# Fitting a minibinder to the small subunit of exodeoxyribonuclease 7

The helices of this target, the exodeoxyribonuclease 7 small subunit from the Bacteroidota/Chlorobiota group, mix oily side chains with many acidic ones. A binder must cover hydrophobic surface while accommodating nearby charges, which are costly to strip of water. All structures and binding outcomes here come from computation, not measurement.

Target sequence: MPDASDAADRTFEDTLERLEDIVDTLEDDPASLDEALDAYEEGVALANECLDRLEEAEQRVSELSID

Starting binder: DEKEEKEEEEEKEEEEEEKDEDDEEDLILKFILRLLLFLKTIVERLFSKVMKIINKKKDSEEVKKLKKRVRSETDKQLSKIEKKIDEVRKKLLS

Structure prediction before any mutation:
Amino acid sequence: MPDASDAADRTFEDTLERLEDIVDTLEDDPASLDEALDAYEEGVALANECLDRLEEAEQRVSELSID
Amino acid sequence: DEKEEKEEEEEKEEEEEEKDEDDEEDLILKFILRLLLFLKTIVERLFSKVMKIINKKKDSEEVKKLKKRVRSETDKQLSKIEKKIDEVRKKLLS
């Protein structure tokens, strides 16, 4: 369950964990085509979120070194 | 005479990178790099597993379009991740 105080950090960890779960689910359950496509679409969306979060973290690091 | 300066400059960059490894910025960037590499691996595995399932279906015009779409979207994602990986590596290695 996401809390407001943890939204940024938990969103990244939850997103990454969920992405891993999606990949594992496709392996464990010989899914239907529809299930595989749903999982793929969700996986791509989660990967975009992870990438956005990592870019934000990199930008914050760059702001610390503006000296 | 420039040969000697070039060799010293390369050694200085390596020493400077080691000194910068103690910096908070370098530690965070290395962590980000590891997460980016991990993310890339997960996306590659997602693609592989989805394509395995799609390839089991009879080839139809719809299935062929689906394969192209999945491949195109995955290539787009990997390209974005690789670009960021290269950017972070460049900051670490100079």
């Amino acid at each position: 369950m996401p809390d407001a105080s943890d939204a940024a950090d938990r969103t990244f960890e939850d997103t990454l964990e969920r992405l891993e779960d999606i990949v594992d689910t496709l392996e464990d359950d010989p899914a239907s085509l529809d299930e595989a496509l749903d999982a793929y679409e969700e996986g791509v969306a989660l990967a975009n979120e992870c990438l956005d979060r990592l870019e934000e973290a990199e930008q914050r690091v760059s702001e610390l070194s503006i000296d | 005479d420039e040969k000697e300066e070039k060799e010293e400059e390369e050694e200085k960059e390596e020493e400077e990178e080691e000194k910068d490894e103690d910096d908070e910025e370098d530690l965070i960037l290395k962590f980000i790099l590891r997460l980016l590499l991990f993310l890339k691996t997960i996306v590659e595995r997602l693609f592989s597993k989805v394509m395995k399932i799609i390839n089991k279906k009879k080839d139809s015009e719809e299935v062929k379009k689906l394969k192209k779409r999945v491949r195109s979207e995955t290539d787009k994602q990997l390209s974005k991740i690789e670009k960021k990986i290269d950017e972070v590596r460049k900051k670490l290695l100079s």

Each design alters the baseline, the best binder so far. Replaced residues belong to the 94-residue binder, and the partners they touch belong to the target. The binder's first helix carries the replacements from positions 12 to 54, and its second those from 73 to 88.

## Tryptophan in place of Val50 and Lys57, glycine in place of Val88

Val50 touches the target's Tyr40, the loop residue Lys57 meets Leu33, and Val88 grazes Glu58. How do two big rings and a glycine fare?

Result: The design ranks worse. Trp50 adds Ala36, including a backbone hydrogen bond, Trp57 adds Ser32, and Gly88 has no steady partner. The rings may displace neighbors, or glycine may loosen the helix.

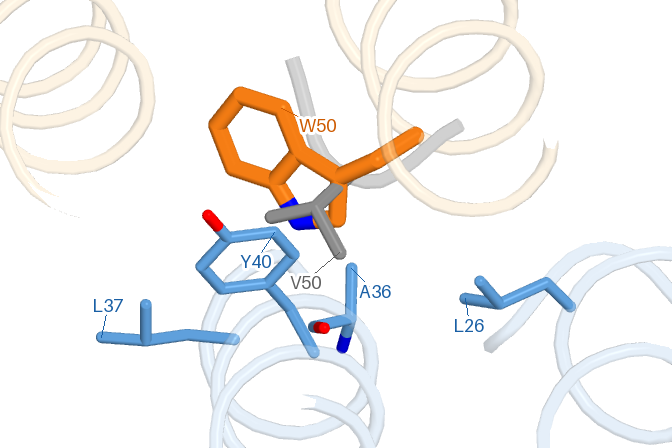
Tryptophan (orange) in place of Val50 (gray), with target Leu26, Ala36, Leu37 and Tyr40 (blue). Dashes in these pictures mark polar contacts in a single prediction; a bond that most other predictions lack is treated as absent in the text.

## Phenylalanine in place of Leu35, glutamine in place of Val50, arginine in place of Lys57

Leu35 lies against the target's Phe12 and Leu54, Val50 against Tyr40, and Lys57 against Leu33. What do larger side chains do?

Result: This design comes out far behind in the prediction. Phe35 adds Leu16 and Cys50, Gln50 adds Ala36 and Leu37, and Arg57 keeps Leu33. Crowding, or a polar amide on oily surface, may outweigh the extra contact.

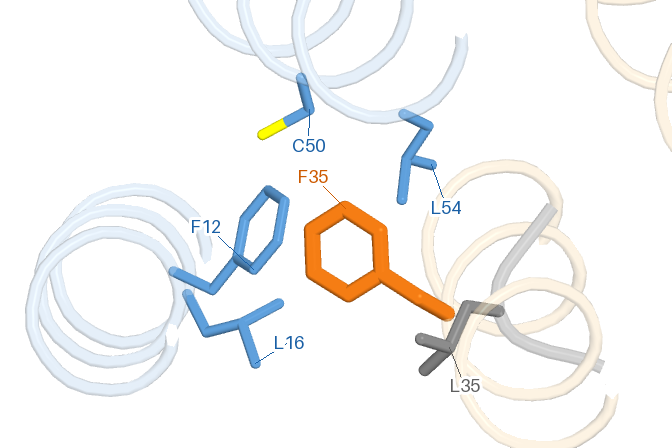
Phenylalanine in place of Leu35, with target Phe12, Leu16, Cys50 and Leu54.

## Aspartate in place of Glu73, valine in place of Lys84

Glu73 touches the target's Tyr40 and Val44, while Lys84 touches Glu55 and forms a salt bridge with Glu58. Does shortening them matter?

Result: The pair is predicted to be harmless. Asp73 keeps only Tyr40. Val84 loses the bridge but gains Leu51, which may compensate.

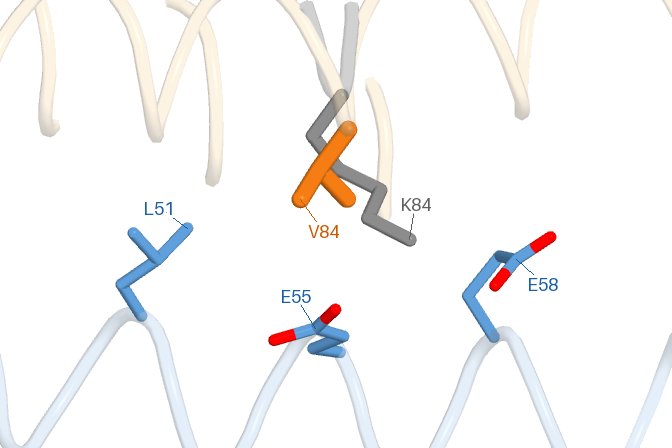
Valine in place of Lys84, with target Leu51, Glu55 and Glu58.

## Alanine in place of Leu35, phenylalanine in place of Leu39, histidine in place of Leu46

Leu35 covers the target's Phe12 and Leu54; Leu39 covers Ala47, Cys50 and Leu51; Leu46 covers Val23, Tyr40 and Gly43. Can other shapes serve?

Result: The replacements are predicted to impair binding severely. Ala35 loses Leu54, Phe39 adds Leu19, and His46 adds a hydrogen bond to the Ala39 backbone. Any of them could disturb the hydrophobic fit.

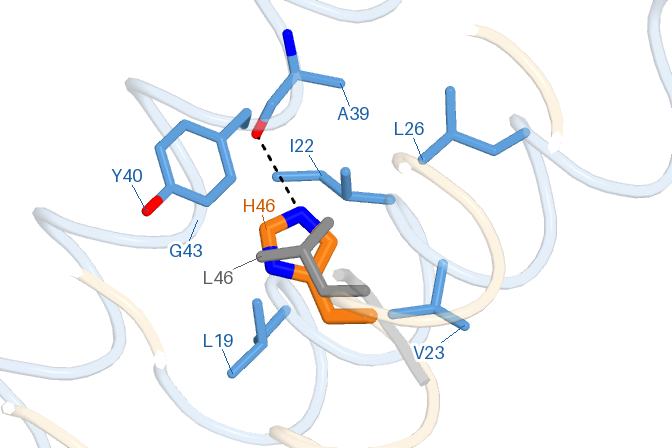
Histidine in place of Leu46, with target Val23, Ala39, Tyr40 and Gly43.

## Arginine in place of Phe38, leucine in place of Ile54

Phe38 rests on the target's Leu16 and Glu20, and Ile54 only brushes Leu33 and Leu37. What follows when a ring becomes a charge?

Result: The design ranks better, and both replacements enter the baseline. Arg38 keeps Leu16 and forms a salt bridge with Glu20, while Leu54 settles against Leu33. Either charge pairing or closer packing could be responsible.

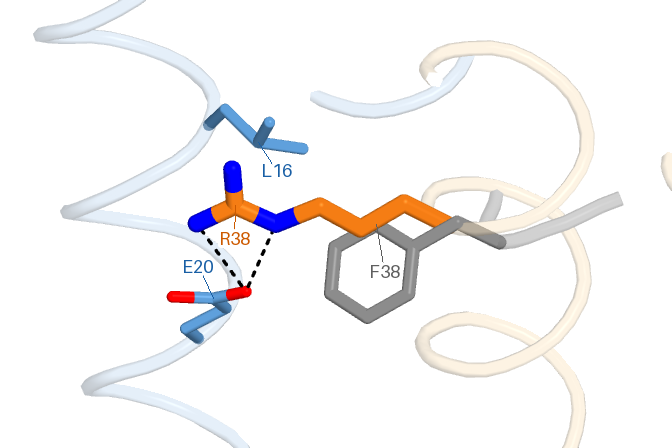
Arginine in place of Phe38, with target Leu16 and Glu20.

## Aspartate in place of Ile28, threonine in place of Arg38, alanine in place of Gln77

Ile28 touches the target's Val61, Arg38 pairs with Glu20, and Gln77 meets Val44 and hydrogen-bonds to Asn48. How much do these contacts count?

Result: The ranking hardly moves, so the baseline stays. Asp28 keeps Val61, but Thr38 and Ala77 lack steady partners. The Glu20 bridge therefore seems dispensable.

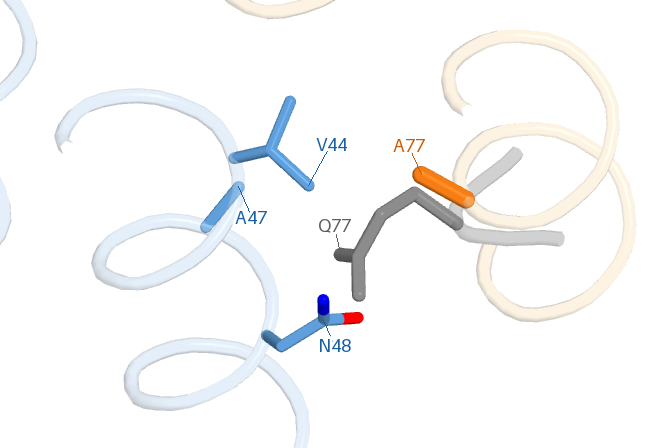
Alanine in place of Gln77, with target Val44, Ala47 and Asn48.

## Lysine in place of Arg38 and Arg45, histidine in place of Lys84

These residues form salt bridges with the target's Glu20, Asp24 and Glu58, respectively. Are basic side chains interchangeable here?

Result: The set is predicted to be tolerated, without gain. Lys38 keeps its bridge, Lys45 retains only Val23, and His84 hydrogen-bonds to Glu58. Competition from water may make such pairings worth little individually.

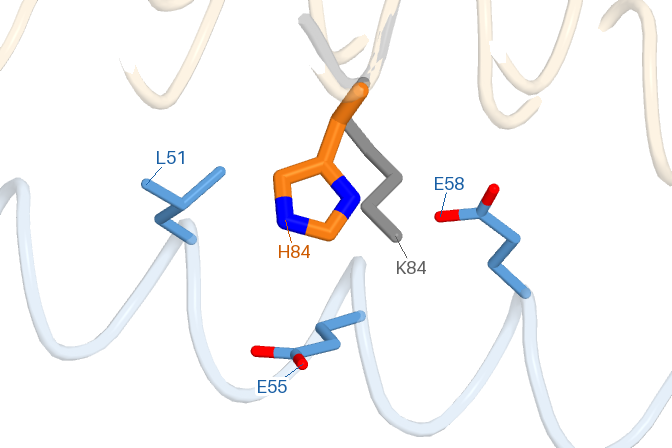
Histidine in place of Lys84, with target Leu51, Glu55 and Glu58.

## Arginine in place of Leu46, threonine in place of Gln77

Leu46 sits against the target's Val23, Tyr40 and Gly43, and Gln77 against Val44 and Asn48. How does another positive charge fare?

Result: The design ranks far worse, and the prediction cannot place it reliably on the target. Since position 77 accepts alanine, a charge forced into the hydrophobic site at 46 is the likelier cause.

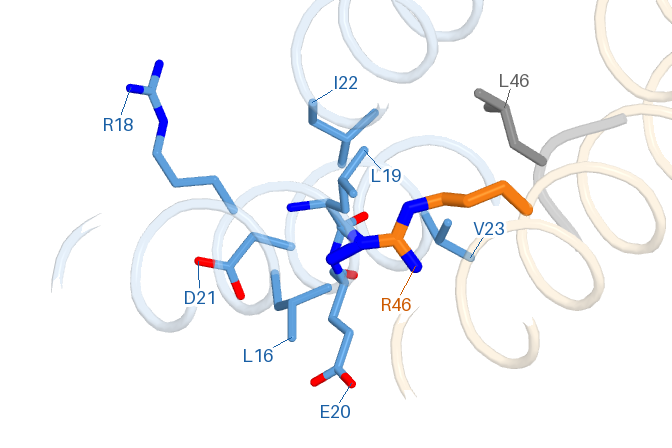
Arginine in place of Leu46, with target Leu19, Glu20, Ile22 and Val23.

## Asparagine in place of Asp1, leucine in place of Ile28, lysine in place of Leu35

Terminal Asp1 has no steady partner, Ile28 touches the target's Val61, and Leu35 touches Phe12 and Leu54. Can lysine stand in for leucine?

Result: This design comes out ahead in the prediction, and all three replacements join the baseline. Asn1 stays free and Leu28 keeps Val61. Lys35 retains both partners and bridges to Glu13, as the binder's Arg38 now does too. Lysine's oily stem and charged tip plausibly suit this boundary, though its effect is not isolated.

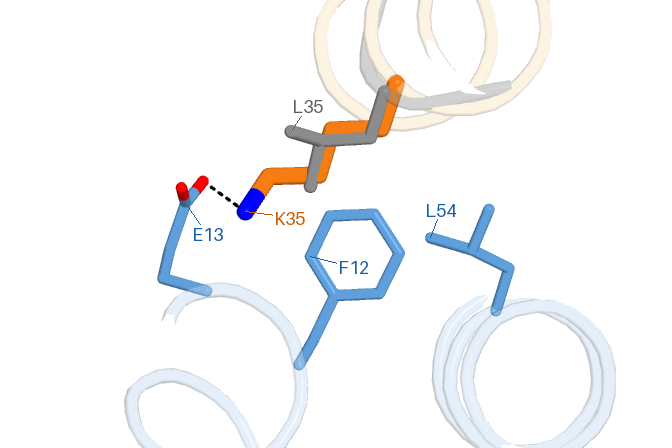
Lysine in place of Leu35, with target Phe12, Glu13 and Leu54.

## Phenylalanine in place of Leu39, lysine in place of Glu73

Leu39 nestles among the target's Ala47, Cys50 and Leu51, and Glu73 touches Tyr40. What do a ring and a charge reversal bring?

Result: Together they are predicted to be harmful. Phe39 adds Leu16, Leu19 and Leu54, but may overfill the site. Lys73 bridges to Glu41 while the binder's Arg69 loses that partner, so the bridge is only traded.

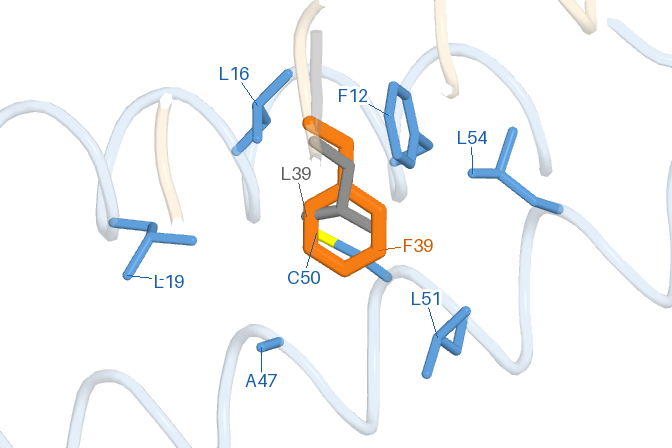
Phenylalanine in place of Leu39, with target Leu16, Leu19, Ala47, Cys50, Leu51 and Leu54.

## Arginine in place of Glu14, glycine in place of Lys80

Glu14 has no lasting target contact, and Lys80 leans on the target's Leu51. What happens without that lysine?

Result: The design finishes level with the baseline in the prediction. Neither new residue holds a partner, perhaps costing little because the binder's Leu39 and Ile81 also cover Leu51.

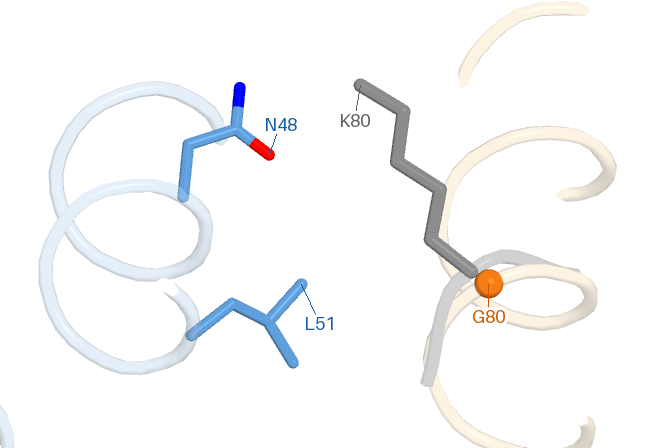
Glycine in place of Lys80, with target Asn48 and Leu51.

## Tyrosine in place of Lys35, tryptophan in place of Leu39, glutamate in place of Lys84

Lys35 and Lys84 pair with the target's Glu13 and Glu58, and Leu39 contacts Ala47, Cys50 and Leu51. How do two aromatics and an acid compare?

Result: They are predicted to be highly damaging. Tyr35 loses the bridge, Trp39 spreads to Leu16 and Leu54, and Glu84 lies near the like-charged Glu55 and Glu58. Crowding and repulsion may both contribute.

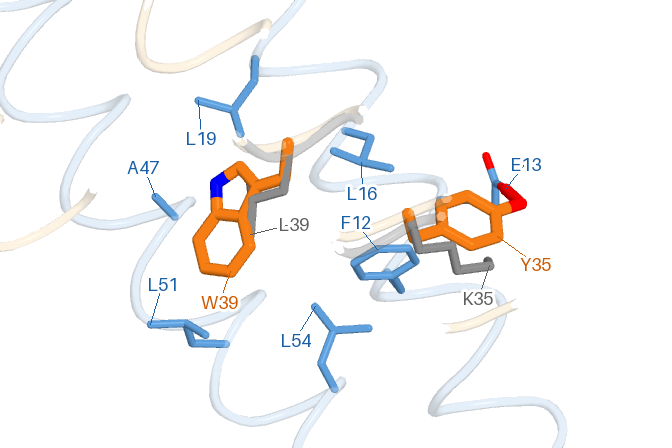
Tryptophan in place of Leu39 and tyrosine in place of Lys35, with target Phe12, Glu13, Leu16, Ala47, Leu51 and Leu54.

## Tyrosine in place of Leu39, valine in place of Ile42

Leu39 faces the target's Ala47, Cys50 and Leu51, and Ile42 faces Leu16, Leu19 and Glu20. Can one grow while the other shrinks?

Result: The design ranks much worse. Val42 keeps its partners, and Tyr39 adds Leu19 and a hydrogen bond to the Ala47 backbone. That bond may not repay the cost of accommodating the ring.

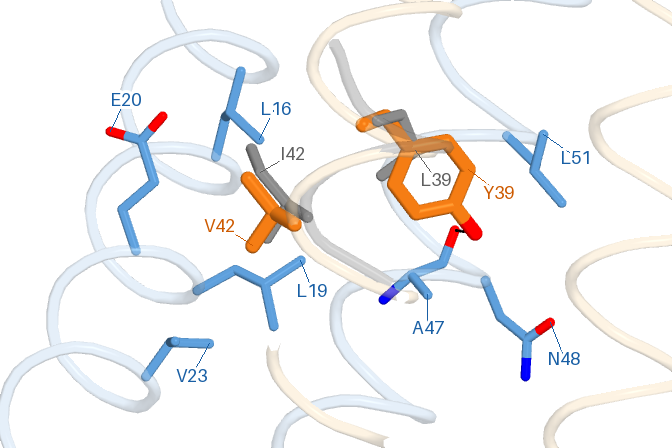
Tyrosine in place of Leu39 and valine in place of Ile42, with target Leu16, Leu19, Glu20, Ala47 and Leu51.

## Methionine in place of Leu36, tyrosine in place of Leu39

Leu36 touches the target's Leu54, next to Leu39 on Ala47, Cys50 and Leu51. How does tyrosine fare beside a flexible neighbor?

Result: The pair is predicted to impair binding. Met36 keeps Leu54, while Tyr39 again bonds to the Ala47 backbone but trades Leu51 for Leu54. The recurring ring is the likelier culprit.

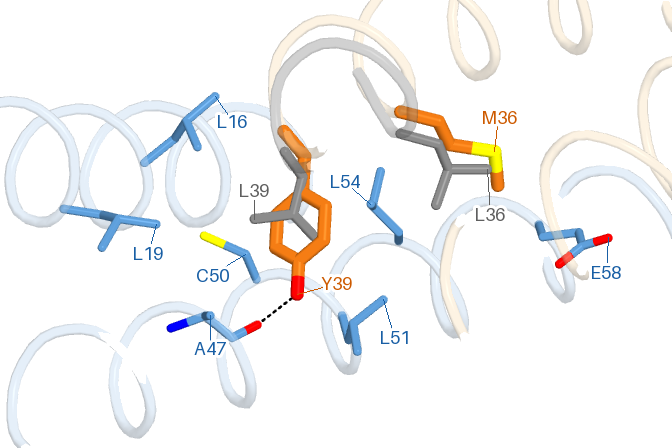
Tyrosine in place of Leu39 and methionine in place of Leu36, with target Ala47, Cys50, Leu51 and Leu54.

## Leucine in place of Lys12, threonine in place of Ile42

Lys12 makes no steady target contact, while Ile42 meets the target's Leu16, Leu19 and Glu20. Does a hydroxyl belong there?

Result: Predicted binding is essentially unchanged. Leu12 remains free, and Thr42 loses only Leu16. This tolerance suggests that tyrosine at 39, more than valine at 42, caused their joint setback.

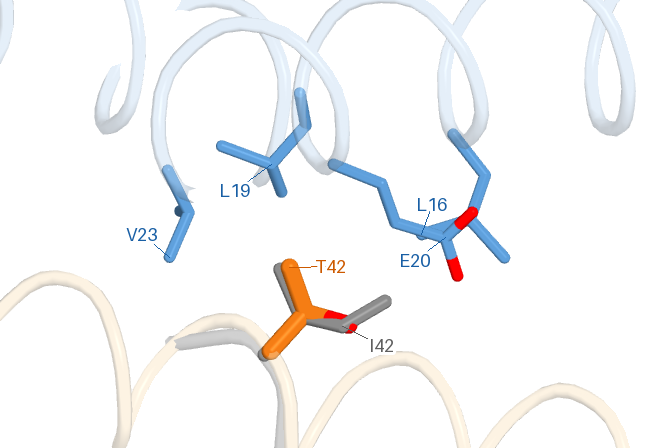
Threonine in place of Ile42, with target Leu16, Leu19, Glu20 and Val23.

## Lysine in place of Leu39, methionine in place of Ile81, leucine in place of Glu87

Leu39 and Ile81 share the target's Leu51, and Glu87 sits near the like-charged Glu58. What does redistributing charge do?

Result: The design falls far behind in the prediction, with no dependable bound arrangement. Burying lysine at 39 is a plausible cause, although the other replacements may contribute.

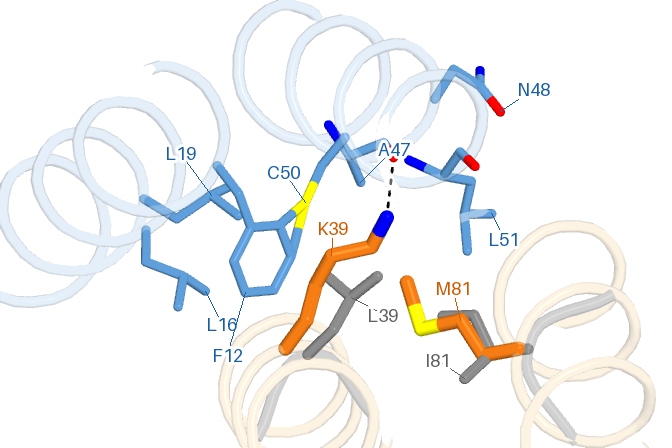
Lysine in place of Leu39 and methionine in place of Ile81, with target Leu19, Ala47, Cys50 and Leu51.

## The final design and the target's preferences

The best design carries Asn1, Leu28, Lys35, Arg38 and Leu54. It ranks better than the starting binder, and its interface is predicted with confidence.

Final binder: NEKEEKEEEEEKEEEEEEKDEDDEEDLLLKFILRKLLRLKTIVERLFSKVMKILNKKKDSEEVKKLKKRVRSETDKQLSKIEKKIDEVRKKLLS

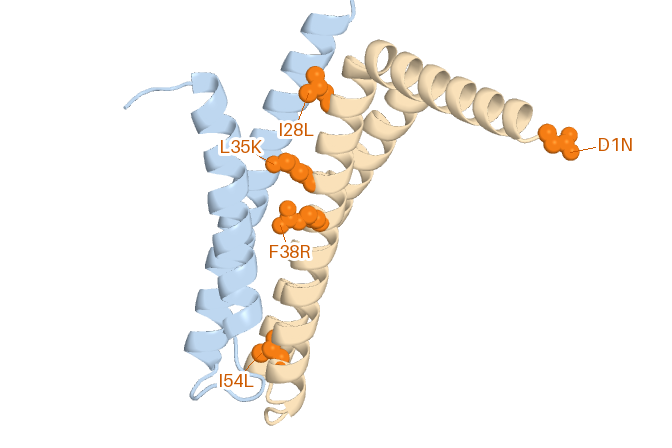
The final complex, with the target pale blue, the binder pale orange and the replaced side chains as orange spheres.

The predictions favor an aliphatic center on the binder's first helix: leucine at 39 against the target's Ala47, Cys50 and Leu51, leucine at 46 against Val23, Tyr40 and Gly43, and valine at 50 against Tyr40. Every design altering these positions ranks worse, though always with accompanying replacements.

At the acidic border, the predictions favor lysine at binder position 35, reaching past the target's Phe12 to Glu13. Arginine suits 38, although lysine and threonine are tolerated, and positions 28, 42, 77 and 80 also allow some latitude. They argue against rings at 35, 39 or 50, charges at 39 or 46, and an acid at 84 facing the target's Glu55 and Glu58.